The target here is the phosphorylated adapter RNA export protein from Oscillochloridaceae, possibly just one domain of it, and the binder is a nanobody; residues in both are numbered straight along the chains shown.

Target sequence: MRGSRQRDRRDREEQQRQAEIAQRQAVRKVRQTIEHIATTLGETEERQFAQITRVVEVCGVDESMSLLEETLQIEANGGMMTADGERRRSPGGAYMTLLKKRLKESGRKDDLKRII

Starting nanobody: QVQLVESGGGLVQAGGSLRLSCAASGSILSLGIPGWYRQAPGKQRELVAAIYLSGLEEYADSVKGRFTLSRDNAKNTVYLQMNSLKPEDTAVYYCNVYHKGEYWGQGTQVTVSS

The two are predicted to dock like this:
């Protein structure tokens, strides 16, 4: 009887500690993802980095990385042209074009507003 | 070059309120992710709350419904309104901003007496 209450307290304290560890790991993963995408796309100026930050915040690690992989495939296959066909978009421009298309097609207008 | 200055800490009775302020130099708050962390004696520093650049907010479960973030871009300041304070909220509170790395304030002590 005495040991069960102390054991329950220890279990709650352990669960809290694990939650804190997981939260720190999640924050670190988000930050690493932002830096990786920004660096890979060459989007390292202040406003460029802030936009990538918003993408990862809104879309999450997995979706933002999936979009990066799609962008890199396009870049490996000649890149993405501007609407008038006269210029190749930058890798960051291609990324944002794909993001806008994906969010519009899935009806995620609020998500797009948080990013743009 | 970037500086974060916390203020508003102190001693308060359980059930009371405090508002923490974090004043930043430059434009860092418009470009990065500001947040509040806290560290109690013998514990690791933990996230309390963040207001994301996108406008989304995150709170630790232990403070949800009691703590509220806000941002004043004109004053380049982030606030943490802390209501219904408990002795378990006793800690040093740190302002943090993430933008191409982390920037930290020196911390402000919050002590909640029973």
């Amino acid at each position: 009887m005495r040991g069960s209450r102390q054991r329950d307290r220890r279990d709650r304290e352990e669960q809290q500690r694990q939650a804190e560890i997981a939260q720190r790991q999640a924050v670190r993963k988000v930050r690493q993802t932002i830096e990786h995408i920004a660096t890979t796309l060459g989007e390292t100026e202040e406003r460029q980095f802030a936009q990538i930050t918003r993408v990862v915040e809104v879309c999450g690690v997995d979706e933002s990385m999936s979009l990066l992989e799609e962008t890199l495939q396009i870049e490996a296959n000649g890149g993405m042209m501007t609407a008038d066909g006269e210029r190749r978009r930058s890798p960051g421009g291609a990324y944002m074009t794909l993001l806008k298309k994906r969010l519009k097609e899935s009806g995620r207008k609020d998500d797009l507003k948080r990013i743009i | 070059q970037v500086q974060l200055v916390e203020s508003g800490g102190g001693l308060v009775q359980a059930g009371g309120s405090l508002r923490l302020s974090c004043a930043a130099s430059g434009s860092i708050l418009s470009l990065g992710i500001p947040g509040w962390y806290r560290q109690a004696p013998g514990k690791q520093r933990e996230l309390v709350a963040a207001i994301y650049l996108s406008g989304l907010e995150e709170y630790a479960d232990s403070v949800k419904g009691r703590f509220t973030l806000s941002r004043d871009n004109a004053k380049n300041t982030v606030y943490l309104q802390m209501n219904s304070l408990k002795p378990e909220d006793t800690a040093v509170y740190y302002c943090n901003v993430y933008h191409k790395g982390e920037y930290w304030g020196q911390g402000t002590q919050v002590t909640v007496s029973s």

Every structure and every verdict on binding below comes from a structure prediction model, and none of it has been measured at the bench.

Grafting Tyr98 to Phe onto the parent, which at this point was the starting nanobody, improved its predicted grip on the target. Residue 98 sits in CDR3. As tyrosine, its side chain hydrogen-bonded to the target's Glu35 and to the backbone of the target's Arg31, while the ring packed against Arg31, Glu35 and Phe49. Phenylalanine gave up both hydrogen bonds but kept all that packing and added the target's Ile34. A salt bridge from the binder's Lys43 to the target's Glu20 also dropped out of the model, so the gain came in spite of some lost polar contacts. My inference is that a purely nonpolar ring suits the greasy surface of Ile34 and Phe49 better than one carrying a hydroxyl. Phe98 went into the parent.

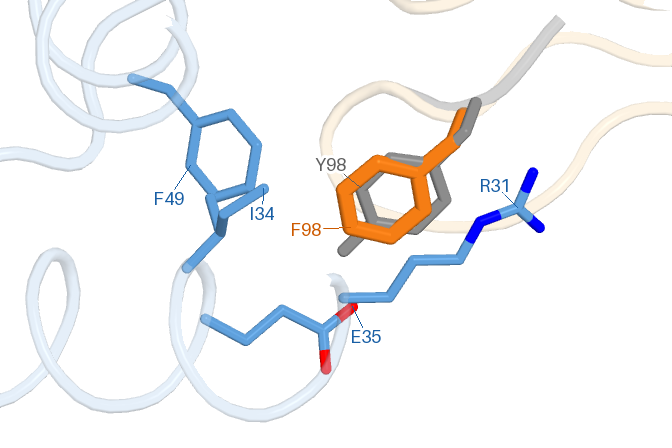
Close-up of Tyr98 to Phe, with the old side chain in gray, the new one in orange and the target's Arg31, Ile34, Glu35 and Phe49 in blue. In every panel, a dashed line is a polar contact in that particular model; the text counts only contacts that most of the models share.

Computed Lys100 to Val vs. the parent: negative for predicted binding. This is another CDR3 position. The lysine side chain hydrogen-bonded to the backbone of the target's Thr44 and also lay against the target's Phe49. Valine still packed on Phe49, but it has no polar group, so the bond to Thr44 was gone. The model did show a new hydrogen bond from the binder's Ser27 to the target's Glu46, which evidently wasn't enough to compensate. The likeliest reason for the drop is the lost hydrogen bond, since the contact with Phe49 survived. The parent kept Lys100.

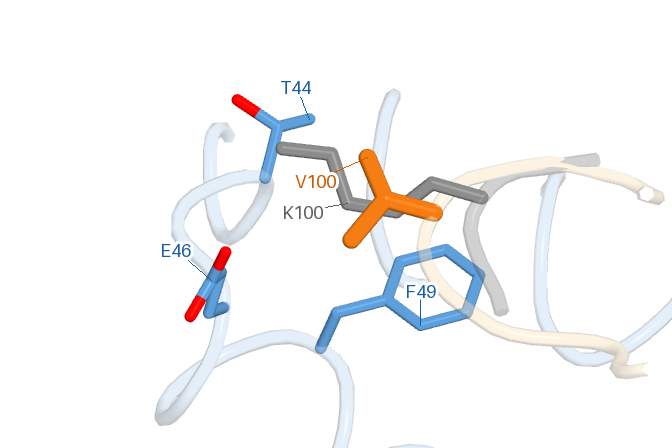
Close-up of Lys100 to Val, with the target's Thr44, Glu46 and Phe49.

Ser54 to Thr, compared with the parent, was predicted to enhance affinity for the target. Residue 54 is in CDR2, next to the target's Glu57. The serine hydrogen-bonded to Glu57 through both its backbone and its side chain, and packed on it too. Threonine has the same hydroxyl plus one extra methyl group. In the model it held on to everything the serine did and also packed against the target's Arg54. That added contact probably accounts for the improvement, because nothing was given up to get it. Thr54 joined Phe98 in the parent.

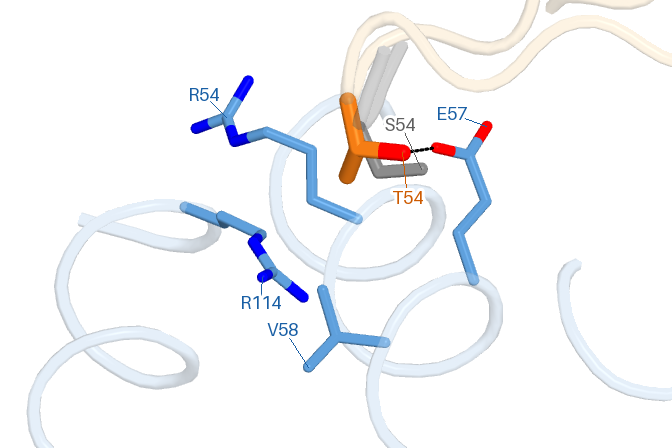
Close-up of Ser54 to Thr, with the target's Arg54, Glu57, Val58 and Arg114.

The Leu31 to Ile mutant's predicted grip on the target was looser than before. The binder's residue 31 is in CDR1, where the leucine packed on the target's Glu46 and Ala50. Isoleucine is just as greasy but branches differently, and it kept only the Glu46 contact. Losing Ala50 is a reasonable explanation: the character of the side chain was fine, but its shape covered less of the target. Leu31 stayed.

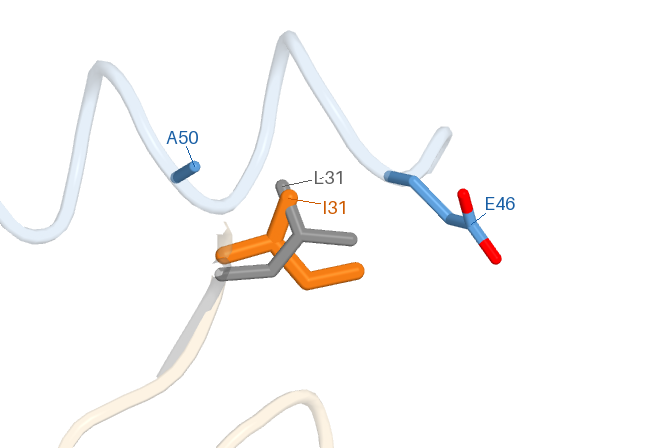
Close-up of Leu31 to Ile, with the target's Glu46 and Ala50.

Leu31 to Arg left the nanobody a much weaker binder, by prediction. This is the same CDR1 position, now with a long, positively charged side chain. You might expect arginine to enjoy the company of the target's Glu46, and it did still pack there, but the model showed no salt bridge. The contact with Ala50 was lost, and the new charge ended up close to the target's Arg47, which is also positive. Repulsion between those two, on top of the lost nonpolar packing, is the probable cause. The parent was unchanged.

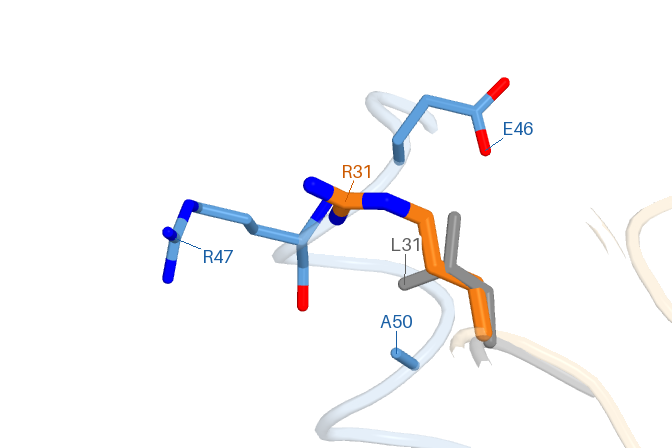
Close-up of Leu31 to Arg, with the target's Glu46, Arg47 and Ala50.

Grafting Leu31 to Arg together with His99 to Asn onto the parent loosened its predicted grip on the target. Here Arg31 of the binder packed on the target's Glu46, Arg47 and Ala50, though it was still near the like charge of Arg47. In CDR3, His99 had packed on the target's Glu46 and Phe49; the asparagine made a hydrogen bond to Glu46 instead and let go of Phe49. So one swap brought an awkward charge and the other traded ring packing for a polar contact. Either could have done the damage, and this mutant can't say how much belongs to each. Neither swap was kept.

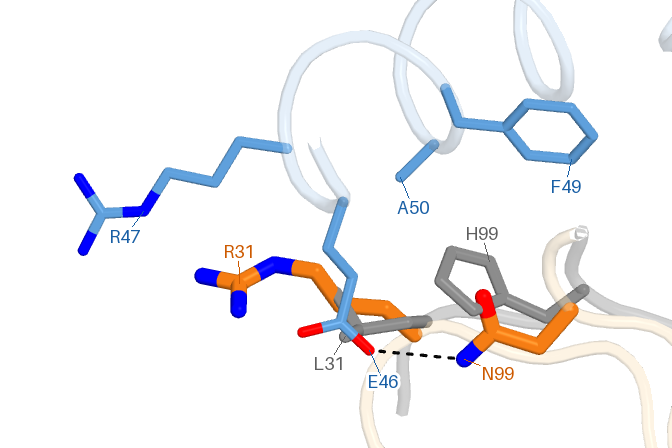
Close-up of Leu31 to Arg with His99 to Asn, with the target's Glu46, Arg47, Phe49 and Ala50.

Computed Leu31 to Arg plus Lys100 to Pro vs. the parent: strongly negative for predicted binding. The model never settled on a placement it trusted for this mutant, so there are no new contacts worth reading. What we know is what the parent had at stake: Leu31 against the target's Glu46 and Ala50, and Lys100 packed on Phe49 with its hydrogen bond to the backbone of Thr44. Proline's side chain can't make that hydrogen bond, and Arg31 brings the charge already discussed. Both probably hurt, but the pair can't be split from this result. The parent carried on with Leu31 and Lys100.

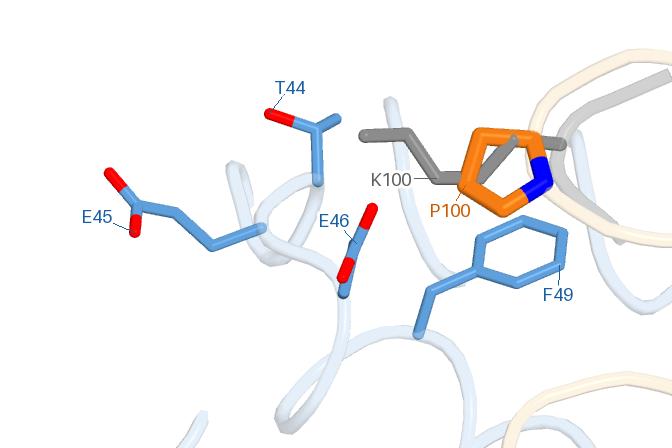
Close-up of Lys100 to Pro, with the target's Thr44, Glu45, Glu46 and Phe49.

His99 to Asn, compared with the parent, was predicted to reduce affinity for the target sharply. This time the CDR3 swap was on its own. The histidine ring packed on the target's Glu46 and Phe49, whereas the asparagine made only marginal contact with Glu46, Phe49 and Ala50. Nearby, the binder's Ser27 picked up a hydrogen bond to Glu46 and Lys100 began packing on Glu46, but neither rescued the design. Asparagine is small and has no ring, so it probably couldn't replace the histidine's packing, above all on Phe49. His99 stayed.

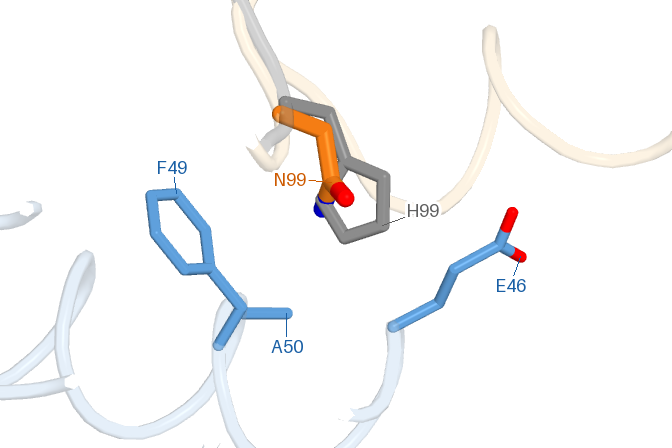
Close-up of His99 to Asn, with the target's Glu46, Phe49 and Ala50.

The Leu53 to Ile mutant's predicted grip on the target was looser than before. Residue 53 of the binder is in CDR2, where the leucine packed on the target's Ala50, Thr53 and Arg54 while its backbone hydrogen-bonded to Glu57. Isoleucine kept the backbone bond and the packing on Thr53 and Arg54, but not on Ala50. Contacts also went missing away from the swap: the binder's Gln44 no longer packed on the target's Arg24, nor Glu102 on Arg31. The thinner packing in this pose may explain the drop, though with losses at three places it's hard to blame isoleucine itself. Leu53 remained in the parent.

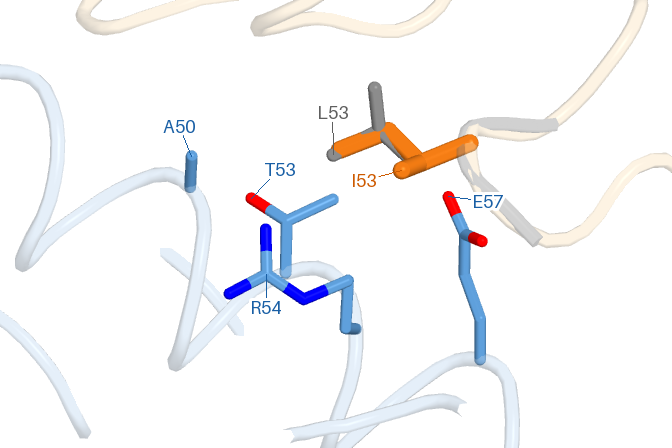
Close-up of Leu53 to Ile, with the target's Ala50, Thr53, Arg54 and Glu57.

Phe98 to Tyr combined with His99 to Arg left the nanobody a far weaker binder, by prediction. The first swap put back the original tyrosine, which regained a hydrogen bond to the target's Glu35 but packed only on Arg31 and Phe49, losing Ile34. The second exchanged the histidine's packing on Glu46 and Phe49 for a salt bridge with Glu46. Elsewhere, the binder's Gln44 gained a hydrogen bond to Arg24 and Lys100 packed on Glu46, while Ile33 lost its contact with Thr53. The general picture is polar contacts gained and nonpolar packing lost, which probably suits this patch poorly, but the two swaps can't be scored separately here. The parent kept Phe98 and His99.

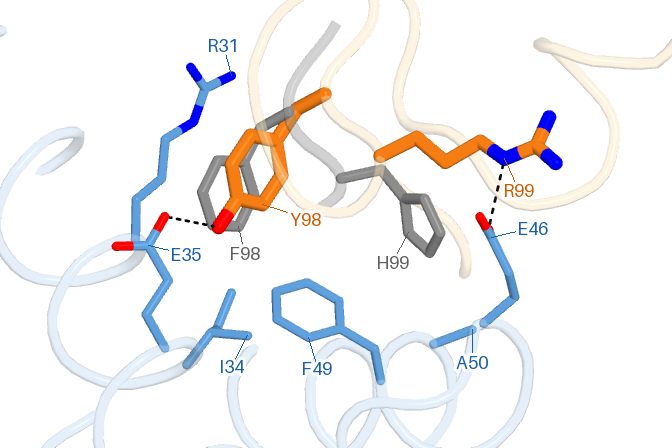
Close-up of Phe98 to Tyr with His99 to Arg, with the target's Arg31, Ile34, Glu35, Glu46, Phe49 and Ala50.

Grafting Pro34 to Asn onto the parent improved its predicted grip on the target. The binder's residue 34 is in CDR1, but neither the proline nor the asparagine held any steady contact with the target. The contacts therefore don't explain this gain, and I'd rather leave it open than invent a mechanism. Asn34 was carried forward with Phe98 and Thr54.

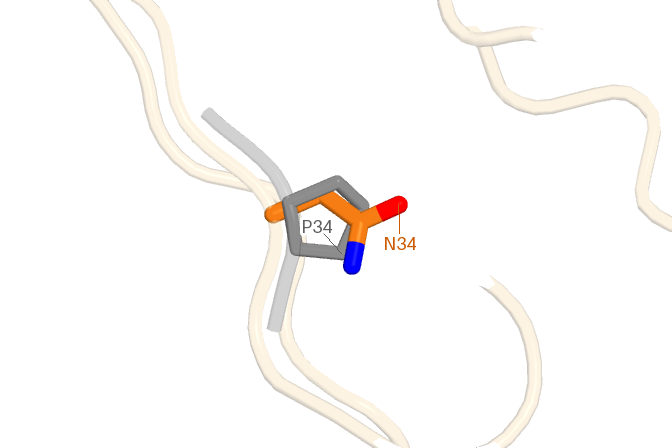
Close-up of Pro34 to Asn, where no target residue is close enough to be drawn.

Computed Leu53 to Ile plus Glu102 to Asp vs. the parent: positive for predicted binding. In CDR2, Ile53 now packed on the target's Ala50, Thr53 and Arg54, added Glu57, and kept its backbone hydrogen bond to Glu57. In CDR3, Glu102 had both packed on and formed a salt bridge with the target's Arg31; the shorter aspartate kept the salt bridge without the packing. The fuller contact at 53 is the likelier source of the gain, but that's tentative. Ile53 had done worse alone, in a parent that still had Pro34, so the background had changed as well as the partner. Both swaps entered the parent.

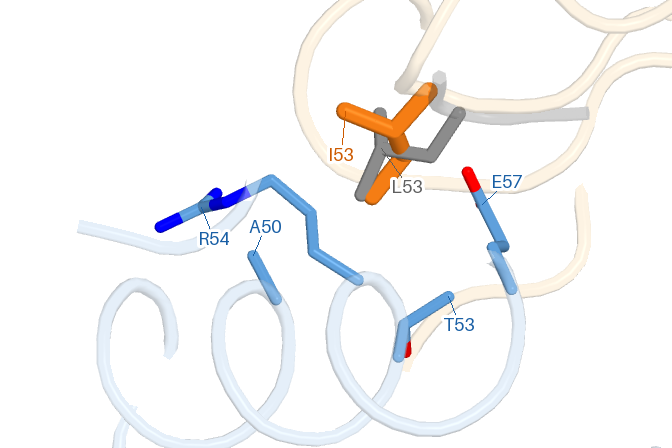
Close-up of Leu53 to Ile, with the target's Ala50, Thr53, Arg54 and Glu57.

Tyr59 to Ile, compared with the parent, was predicted to preserve affinity for the target, more or less. Residue 59 belongs to CDR2 but pointed at nothing on the target: neither the tyrosine nor the isoleucine made a steady contact. Swapping a large aromatic side chain for a smaller greasy one there would be expected to matter little to the interface, and that's how it came out. With no gain to bank, the parent kept Tyr59.

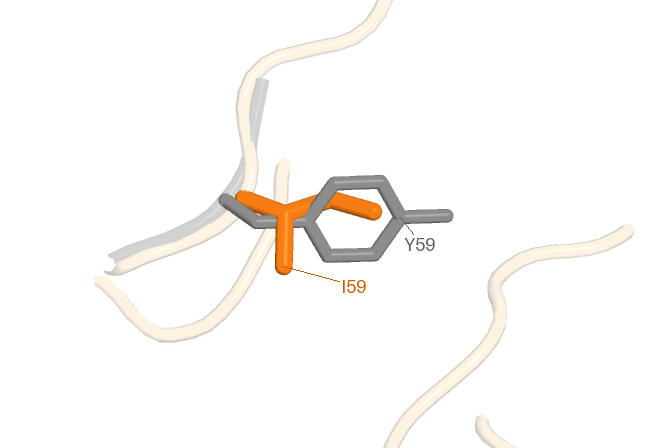
Close-up of Tyr59 to Ile, where no target residue is close enough to be drawn.

The His99 to Arg mutant's predicted grip on the target was looser than before. With the swap now isolated, the trade was easy to see: arginine formed a salt bridge with the target's Glu46, and the histidine's packing on Phe49 disappeared. The new charge pair apparently didn't pay for the lost ring contact. That agrees with the asparagine result at the same position, where the packing also went. His99 stayed put.

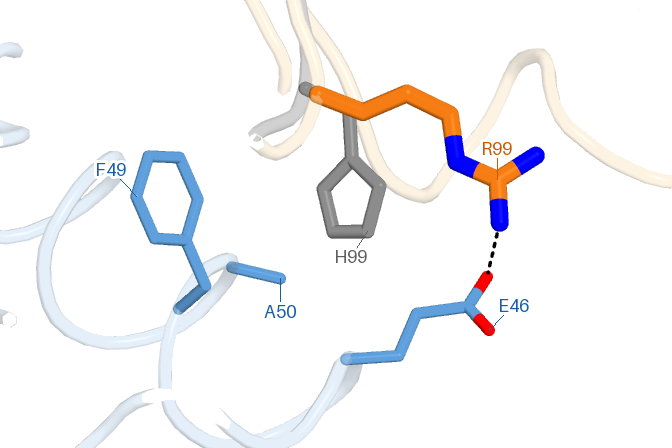
Close-up of His99 to Arg, with the target's Glu46, Phe49 and Ala50.

Phe98 to Ile left the nanobody a much weaker binder, by prediction. In the parent, the phenylalanine packed on the target's Arg31, Ile34, Glu35 and Phe49. The model found no placement it could stand behind for the isoleucine mutant, so its contacts can't be compared. Isoleucine is nonpolar too, which suggests that greasiness alone isn't enough here and that the broad aromatic ring matters. Phe98 was retained.

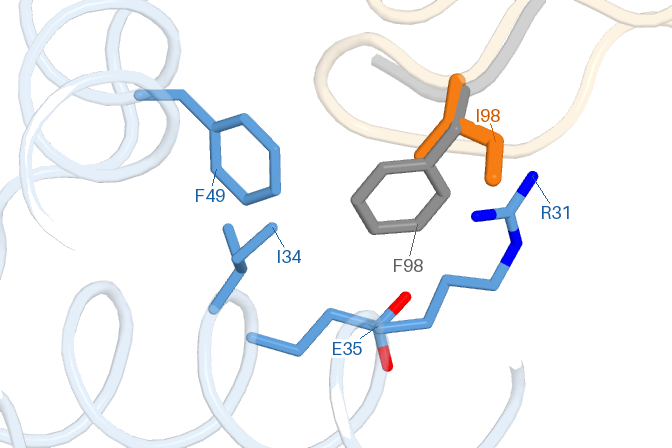
Close-up of Phe98 to Ile, the mutant laid onto the earlier design's pose, with the target's Arg31, Ile34, Glu35 and Phe49.

Grafting Asp102 to Gln onto the parent loosened its predicted grip on the target badly. The CDR3 aspartate made a salt bridge with the target's Arg31. Glutamine is polar but uncharged, so it can't form one, and again the model gave no pose worth trusting. Loss of the negative charge is the simplest explanation. Asp102 stayed in the parent.

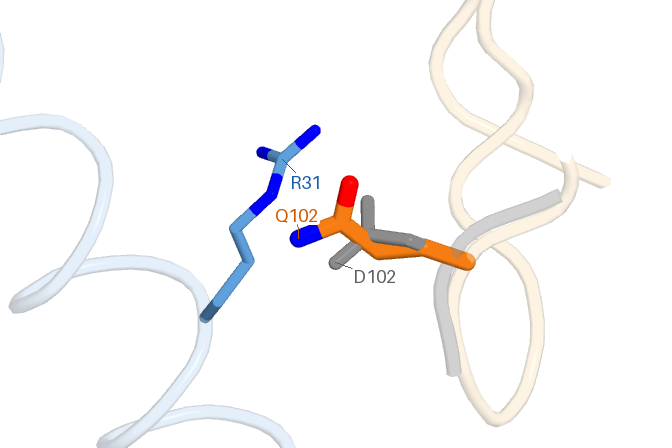
Close-up of Asp102 to Gln, the mutant laid onto the earlier design's pose, with the target's Arg31.

That leaves the best design as the one carrying Asn34, Ile53, Thr54, Phe98 and Asp102, predicted to bind far better than the starting nanobody.

Final nanobody: QVQLVESGGGLVQAGGSLRLSCAASGSILSLGINGWYRQAPGKQRELVAAIYITGLEEYADSVKGRFTLSRDNAKNTVYLQMNSLKPEDTAVYYCNVFHKGDYWGQGTQVTVSS

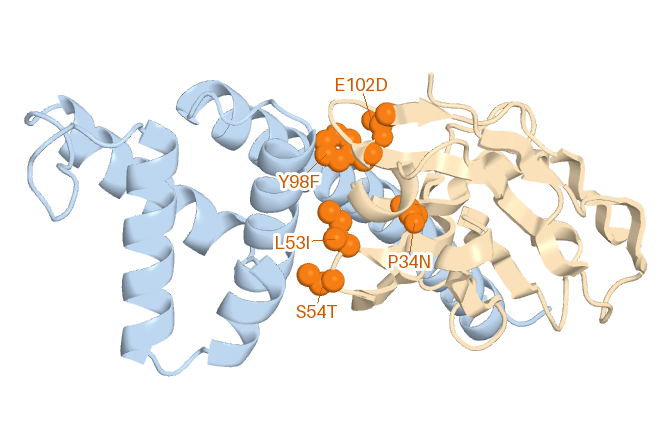
The whole final complex, target in pale blue and binder in pale orange, with the side chains that differ from the start shown as orange spheres.

So what does this target want from a binder? The predictions favor an aromatic, nonpolar side chain at 98, lying over the target's Arg31, Ile34, Glu35 and Phe49. Phenylalanine beat tyrosine there, and isoleucine fared very badly. Next door, keep the histidine at 99 for its packing on Phe49: asparagine and arginine each lost ground on their own, even though arginine gained a salt bridge. At 100, keep a lysine that can reach the backbone of Thr44. Valine was worse, while proline was only tried alongside Arg31, so its own cost is unknown.

At 102, keep a negative charge facing the target's Arg31. Glutamate and aspartate both made that salt bridge, but which is better was never isolated; neutral glutamine did badly. At 31, leucine is favored over isoleucine, and a positive charge near the target's Arg47 is best avoided. At 54, threonine keeps serine's hydrogen bonds to Glu57 and adds packing on Arg54. Position 53 wants a nonpolar side chain, but leucine versus isoleucine seems to depend on the rest of the design.

Away from the contacts, asparagine at 34 helped for reasons the model doesn't reveal, and 59 tolerated either tyrosine or isoleucine. The broader pattern is to protect the nonpolar packing around Phe49 and Ala50 first, and not to assume that an extra hydrogen bond or salt bridge will make up for losing it.